Redesigning a minibinder against gamma-glutamyl-gamma-aminobutyrate hydrolase

The target was a bacterial gamma-glutamyl-gamma-aminobutyrate hydrolase.

Target sequence: MKPIIGITPSMVPGTEDRPGRRISLAADYVQAVAAAGGTPIVLAPVDGPVDRLLDVIDGLLLSGGGDIRPDRFGDRDVHPTVDGIDDLRDTFELALVDGAMRRGLPILGICRGCQVLNVALGGTLIQDIPDQHGTTIAHRQSDQKIPASEPSHPVTAEPGSLLDTVYGTTELQVNSFHHQSVRDIAPRLQVVGRAPDGIIEAVWCPDAAWVLGLQWHPELMFQAHPEHLRPFQALVAAASVARRATAAAD

Starting binder: DDEWDELLERLGDRASEERVRRILRHYGLSPRELLELMKDMTDDEVEILIRVLAFQAENAERRRRR

Backbone model:
Amino acid sequence: MKPIIGITPSMVPGTEDRPGRRISLAADYVQAVAAAGGTPIVLAPVDGPVDRLLDVIDGLLLSGGGDIRPDRFGDRDVHPTVDGIDDLRDTFELALVDGAMRRGLPILGICRGCQVLNVALGGTLIQDIPDQHGTTIAHRQSDQKIPASEPSHPVTAEPGSLLDTVYGTTELQVNSFHHQSVRDIAPRLQVVGRAPDGIIEAVWCPDAAWVLGLQWHPELMFQAHPEHLRPFQALVAAASVARRATAAAD
Amino acid sequence: DDEWDELLERLGDRASEERVRRILRHYGLSPRELLELMKDMTDDEVEILIRVLAFQAENAERRRRR
């Protein structure tokens, strides 16, 4: 039976012509989960308990999107470049991470999702890489007109880490579409991948069943570069055994 | 024995016998149960599954030794 992978969507604000907010998810996430052998479902953001949503999924995929409100990680100031804040999404995804961690559910966090994972577990974010880190790597390859499917910088994985195991190499080529990143890593997380400028690009939780955060967008790359399907394949593999220990106990 | 031999034949050189035993022990799986999990998988999907299961079994052992 194919594992059910719950995918978090974005909240899209209304426009003058269409004032109602919408729930939106790039099809690339759905396609990646399906290609990896999982059953994708979209987890509609709700105000309130997430327990019933967590009851139906075998793994959690945190998608990309807008910035987390800085007070969620203890910053009093909001950098002028912070954009796309949605408090419902922040509250919903932080609750999902907390509940999934308690249940031992696998989690893959992508871009914003990597940042949500870090914040949920007690870490902090660089609110704006250009102003607060200073680097020659833009981390926003659309500014350089590089197609989303194509890499723009390397990432070095820690040898023997989950990231190395998933990709089968310590030298990765990744895309980049972010202006924020992990600053202080959460106590339960470890850094397992960095860009050449020191920006944290991947994190994992060594005391969880399977938890991996990636700062790049493998969902945009895997059709042109099949090695980028591997994080989704690994999530689905971990999800395939997530419920077995509970069933055996009964 | 027959199910163990069938499992090793399905996996080929993707995992050593020691690694397979570690996986089965960690997850409480029989050879038949692991075969059933893989029954509709491609060879590439099996490879990723075994890597993931082996990594987690080995990580859990390292944690217990601390």

Every structure and verdict here came from prediction, and no affinity was measured.

The first candidate made two swaps in the binder, Y27L and L49H, and was predicted to be very harmful. In helix 2, leucine lay against target V241 as tyrosine had, and in helix 4, histidine took over leucine's contact with target A237. The unchanged partners left the drop unexplained, though a polar imidazole may have been a poor match for alanine's methyl group.

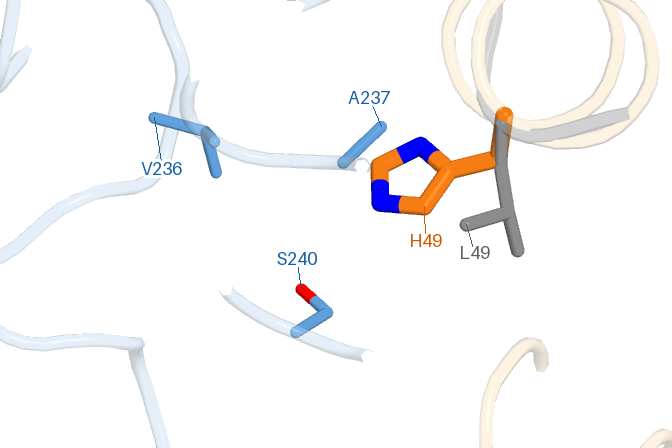
Binder swap L49H, with the old side chain in gray, the new one in orange, and target V236, A237 and S240 in blue. Dashes in these pictures mark polar contacts in a single prediction; a bond that most other predictions lack is treated as absent in the text.

Y27W with E33Q, again on the starting binder, was predicted to be harmful. The larger tryptophan still reached only target V241, while glutamine in helix 3 lost glutamate's faint contact with target R244. Removing a negative charge near that arginine could have mattered, as could the bulkier ring.

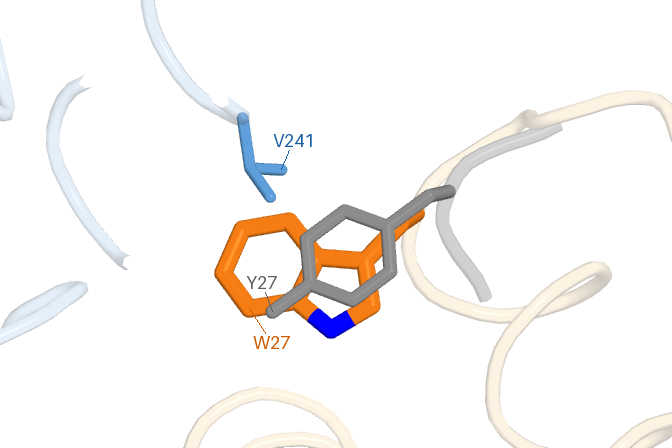
Binder swap Y27W beside target V241.

The helix 4 pair I48M and L49F was predicted to be helpful. Methionine kept isoleucine's contacts with target R230, Q233 and A234 and added V166. Phenylalanine covered target V241 as well as A237. A long, flexible chain and a broad ring plausibly buried more nonpolar surface, although neither was tested alone. This candidate became the parent sequence.

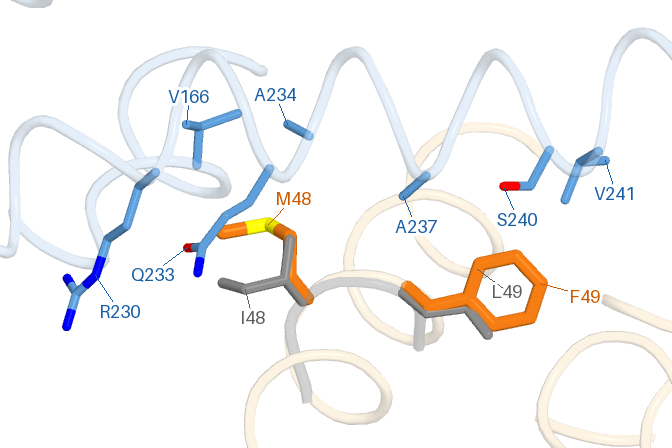
Binder swaps I48M and L49F with target V166, R230, Q233, A234, A237 and V241.

On that new parent, Y27L plus F49Y came out as harmful in the prediction. Binder Y27 had been resting on target V241 and A245, whereas the shorter leucine only grazed V241. Tyrosine at 49 kept both of phenylalanine's partners. The visible loss was therefore at 27, though the added hydroxyl may also have carried a cost.

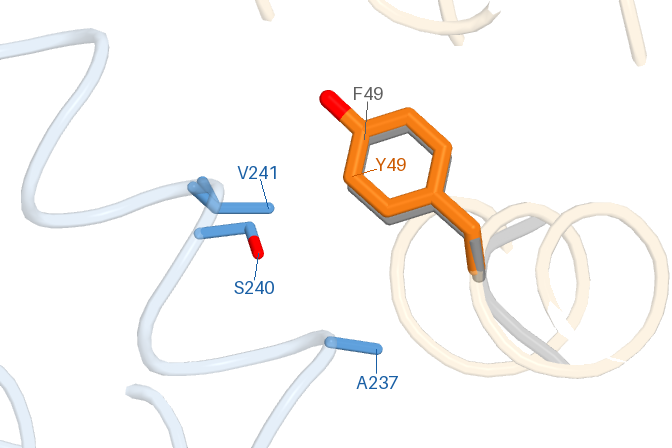
Binder swap F49Y with target A237, S240 and V241.

Combining Y27H, R51S and F55M was predicted to do great harm. Histidine kept target V241 but lost A245. In helix 4, serine lost arginine's hydrogen bond to the backbone of target T165, and methionine held on to target S161, L162 and W204 but not T165. The bond from binder N59 to the backbone of target P206 also disappeared. With losses so widespread, no single swap could be blamed.

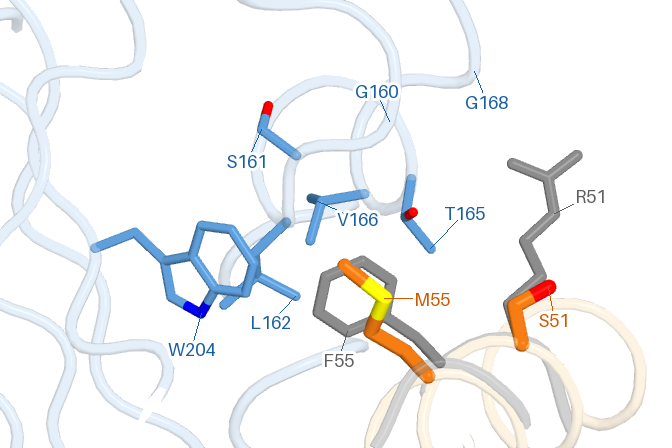
Binder swaps F55M and R51S near target S161, L162, T165 and W204.

F55I together with R63F was predicted to be strongly harmful. Isoleucine retained target L162 and T165 but lost S161 and W204, and binder R51 lost its backbone hydrogen bond. Further along helix 4, F63 sat more fully against target P206 and D207 than arginine had, while binder E33 gained a salt bridge to target R244. Those gains did not compensate, perhaps because a short, branched side chain could not replace the ring against target W204.

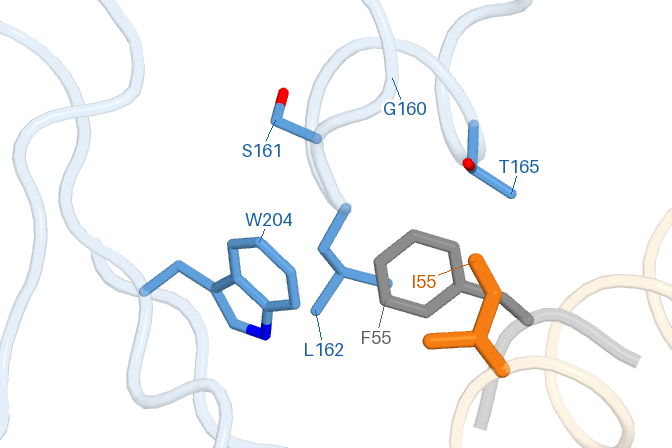
Binder swap F55I with target S161, L162, T165 and W204.

For E45D, M48E and F49W, all in helix 4, the prediction was very harmful. The binder could not be placed reliably on the target, so there were no new contacts to read. Glutamate would have brought a charge to where methionine met target V166 and A234, and tryptophan might have crowded target A237, but both explanations were guesses.

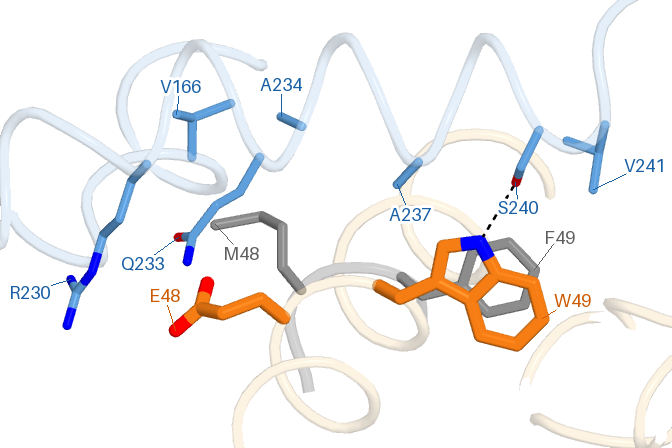
Binder swaps M48E and F49W, drawn with target V166, R230, A234, A237 and V241.

A candidate carrying F49Y and R63F was predicted to be harmful. Tyrosine stayed on target A237 and hydrogen-bonded to S240, but gave up V241. Binder F63 again leaned on target P206 and D207, and the salt bridge from binder E33 to target R244 appeared again. Extra polar contacts did not ensure a better design, possibly because such groups must first shed water.

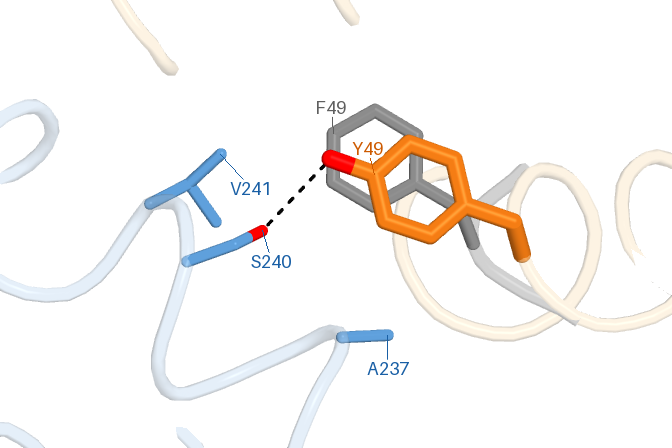
Binder swap F49Y alongside target A237, S240 and V241.

Swapping in E33K and L53M was also predicted to be harmful. Lysine lay against target A248 instead of brushing R244, whose positive charge may have repelled it. Methionine in helix 4 met target V241 just as leucine had. The backbone of binder L37 even gained a hydrogen bond to target R244, so the contacts offered no clear cause.

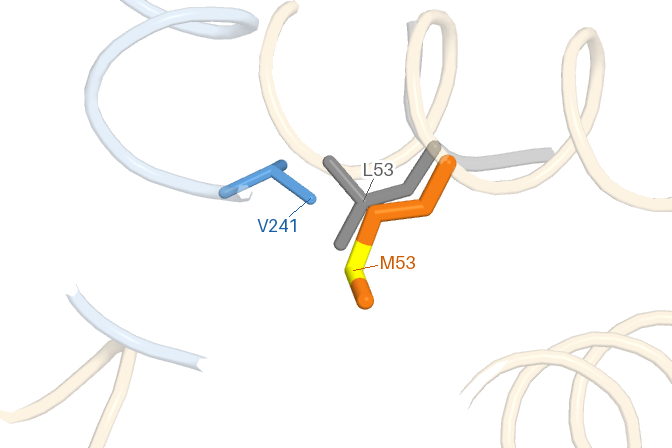
Binder swap L53M next to target V241.

L37H and R51E made a harmful pair in the prediction. In helix 3, histidine traded leucine's contact with target R244 for glancing ones with S240 and V241. Glutamate removed the positive charge close to target R230, but also the hydrogen bond to the target T165 backbone. Serine had lost that bond too, suggesting that arginine's reach and donor groups were worth some repulsion.

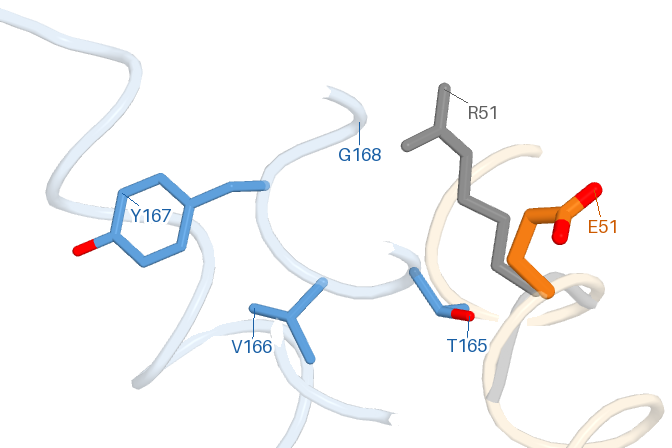
Binder swap R51E with target T165, V166, Y167 and G168.

With F55L and Q56K, neighbours in helix 4, the predicted effect was severely harmful. Leucine kept only target L162 of the ring's partners. Lysine lost glutamine's hydrogen bond to the backbone of target A209 and merely skimmed A208. The binder shifted, and its F49 came off target V241, hinting that this part of the helix helped to seat the rest.

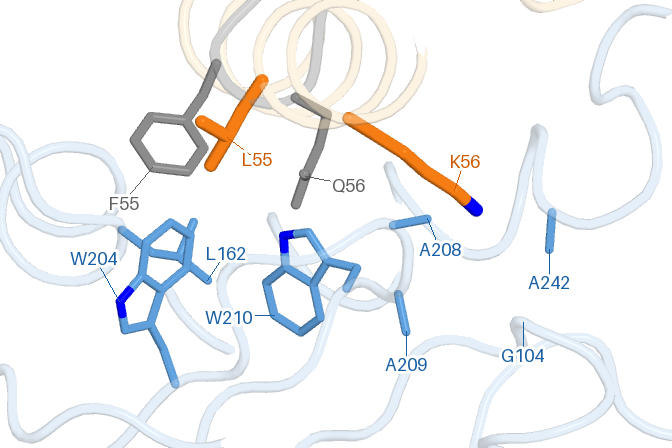
Binder swaps F55L and Q56K among target L162, W204, A208, A209 and W210.

L37I combined with Q56T was predicted to be helpful. Isoleucine left target R244 and made only light contact with S240 and V241. Threonine preserved the hydrogen bond to the target A209 backbone and also nestled against that residue. Its compact, partly nonpolar shape may have suited the loop, but the credit could not be divided. Both swaps entered the parent sequence.

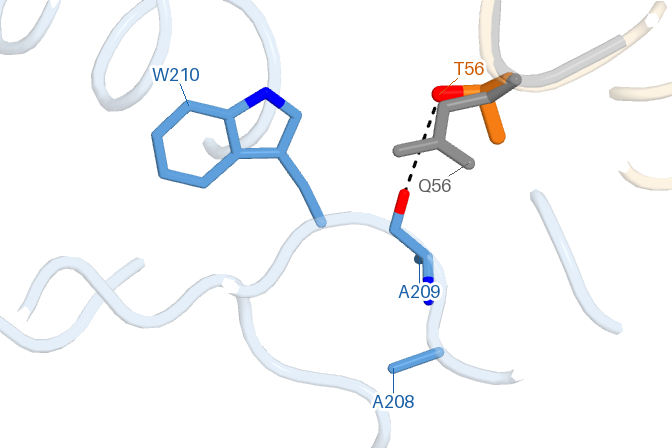
Binder swap Q56T beside target A208, A209 and W210.

Next came E45Q, E47D and T56M, a helix 4 combination predicted to be helpful. Position 45 stayed at the fringe, near target A36 and G37 and now A35, and position 47 had no lasting contact before or after. Methionine gave up the bond to target A209 and lay against W210. Sulfur and methylene groups pair well with an indole ring, which may explain the gain, although the other swaps could have contributed. All three were carried forward.

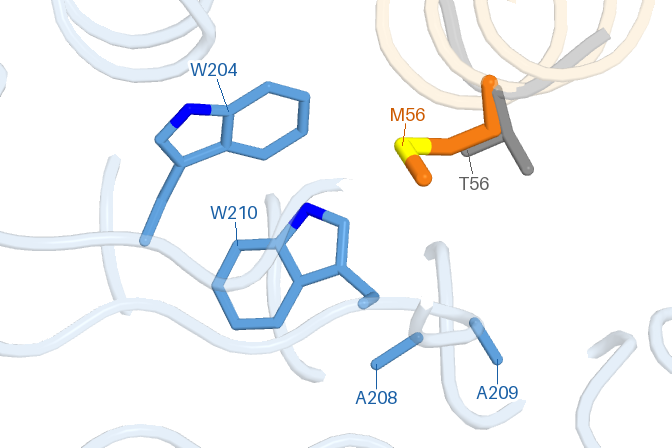
Binder swap T56M with target W204, A208, A209 and W210.

Against this parent sequence, F55Y with R63T was predicted to be very harmful. Tyrosine kept target L162 and W204 and reached W210, but left S161 and T165. Threonine hardly reached target P206 and D207, where arginine had by now settled. Binder M56 gained target A209 and A238, to no avail. The hydroxyl may have displaced the ring while the shorter residue at 63 loosened the helix end.

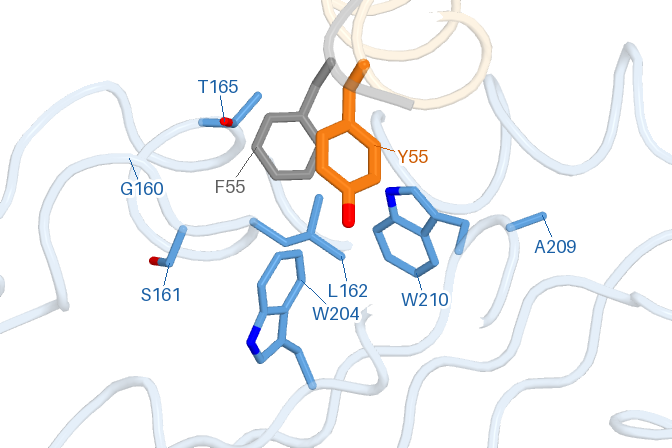
Binder swap F55Y with target S161, L162, T165, W204 and W210.

Pairing F49E with F55Y was predicted to be harmful. Glutamate kept target A237 and hydrogen-bonded to S240, but lost V241. Tyrosine again left target S161 and T165, this time forming a hydrogen bond to W204. Binder H26 picked up target T246 and A247, while binder R63 lost target P206. The new hydrogen bonds apparently did not repay the lost packing.

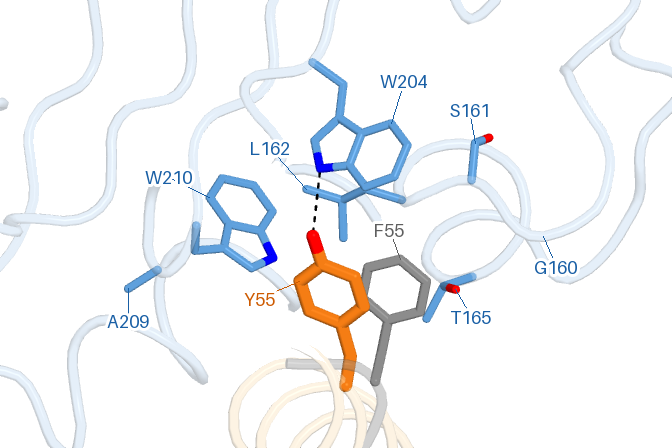
Binder swap F55Y amid target L162, T165, W204 and W210.

Q45A, M56K and R63Y together were predicted to be highly harmful. Alanine made no stable contact. Lysine left target W210 for A209 and a hydrogen bond to the A208 backbone, and tyrosine kept target P206 but not D207. Binder R51 also came off target T165, and binder N59 lost its bond to target P206. Both candidates with lysine at 56 fared very badly, so a charge may be unwelcome there, though neither isolated it.

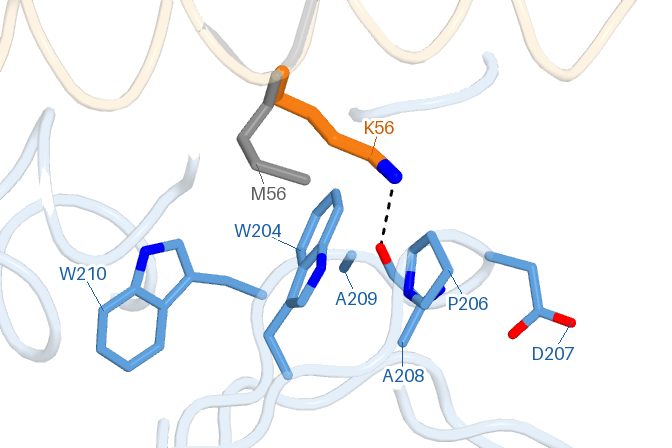
Binder swap M56K near target W204, A208, A209 and W210.

The best design overall was the candidate that introduced E45Q, E47D and T56M. Relative to the start it carried L37I, E45Q, E47D, I48M, L49F and Q56M, a set predicted to be very helpful, and its interface was modelled with confidence.

Final binder: DDEWDELLERLGDRASEERVRRILRHYGLSPRELLEIMKDMTDDQVDMFIRVLAFMAENAERRRRR

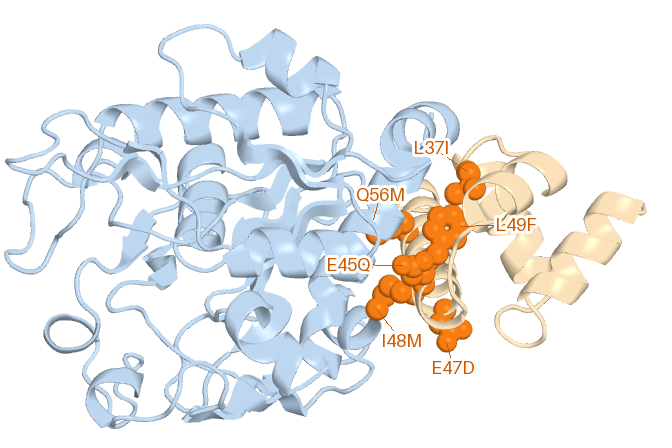
The whole final complex, with the target in pale blue, the binder in pale orange and side chains that differ from the start as orange spheres.

Overall, the predictions favored a binder whose helix 4 laid a largely nonpolar face on the target. They preferred methionine at 48, reaching target V166 and A234, together with phenylalanine at 49 across target A237 and V241, with binder V52 and L53 on the same target helix. They favored phenylalanine at 55, spanning target S161, L162, T165 and W204, and an uncharged residue at 56, with methionine against target W210 in the best design. Around this core, they favored keeping binder Y27 on target V241 and A245, binder R51 at target T165, and binder N59 and R63 along the target loop at P206.

Since swaps always came in groups, what to avoid was an inference too. The predictions went against every candidate that replaced binder Y27, R51, F55 or R63, put a charge at 48 or 56, or put a polar or oversized side chain at 49. They generally favored preserving close nonpolar contact over trading it for another hydrogen bond or salt bridge.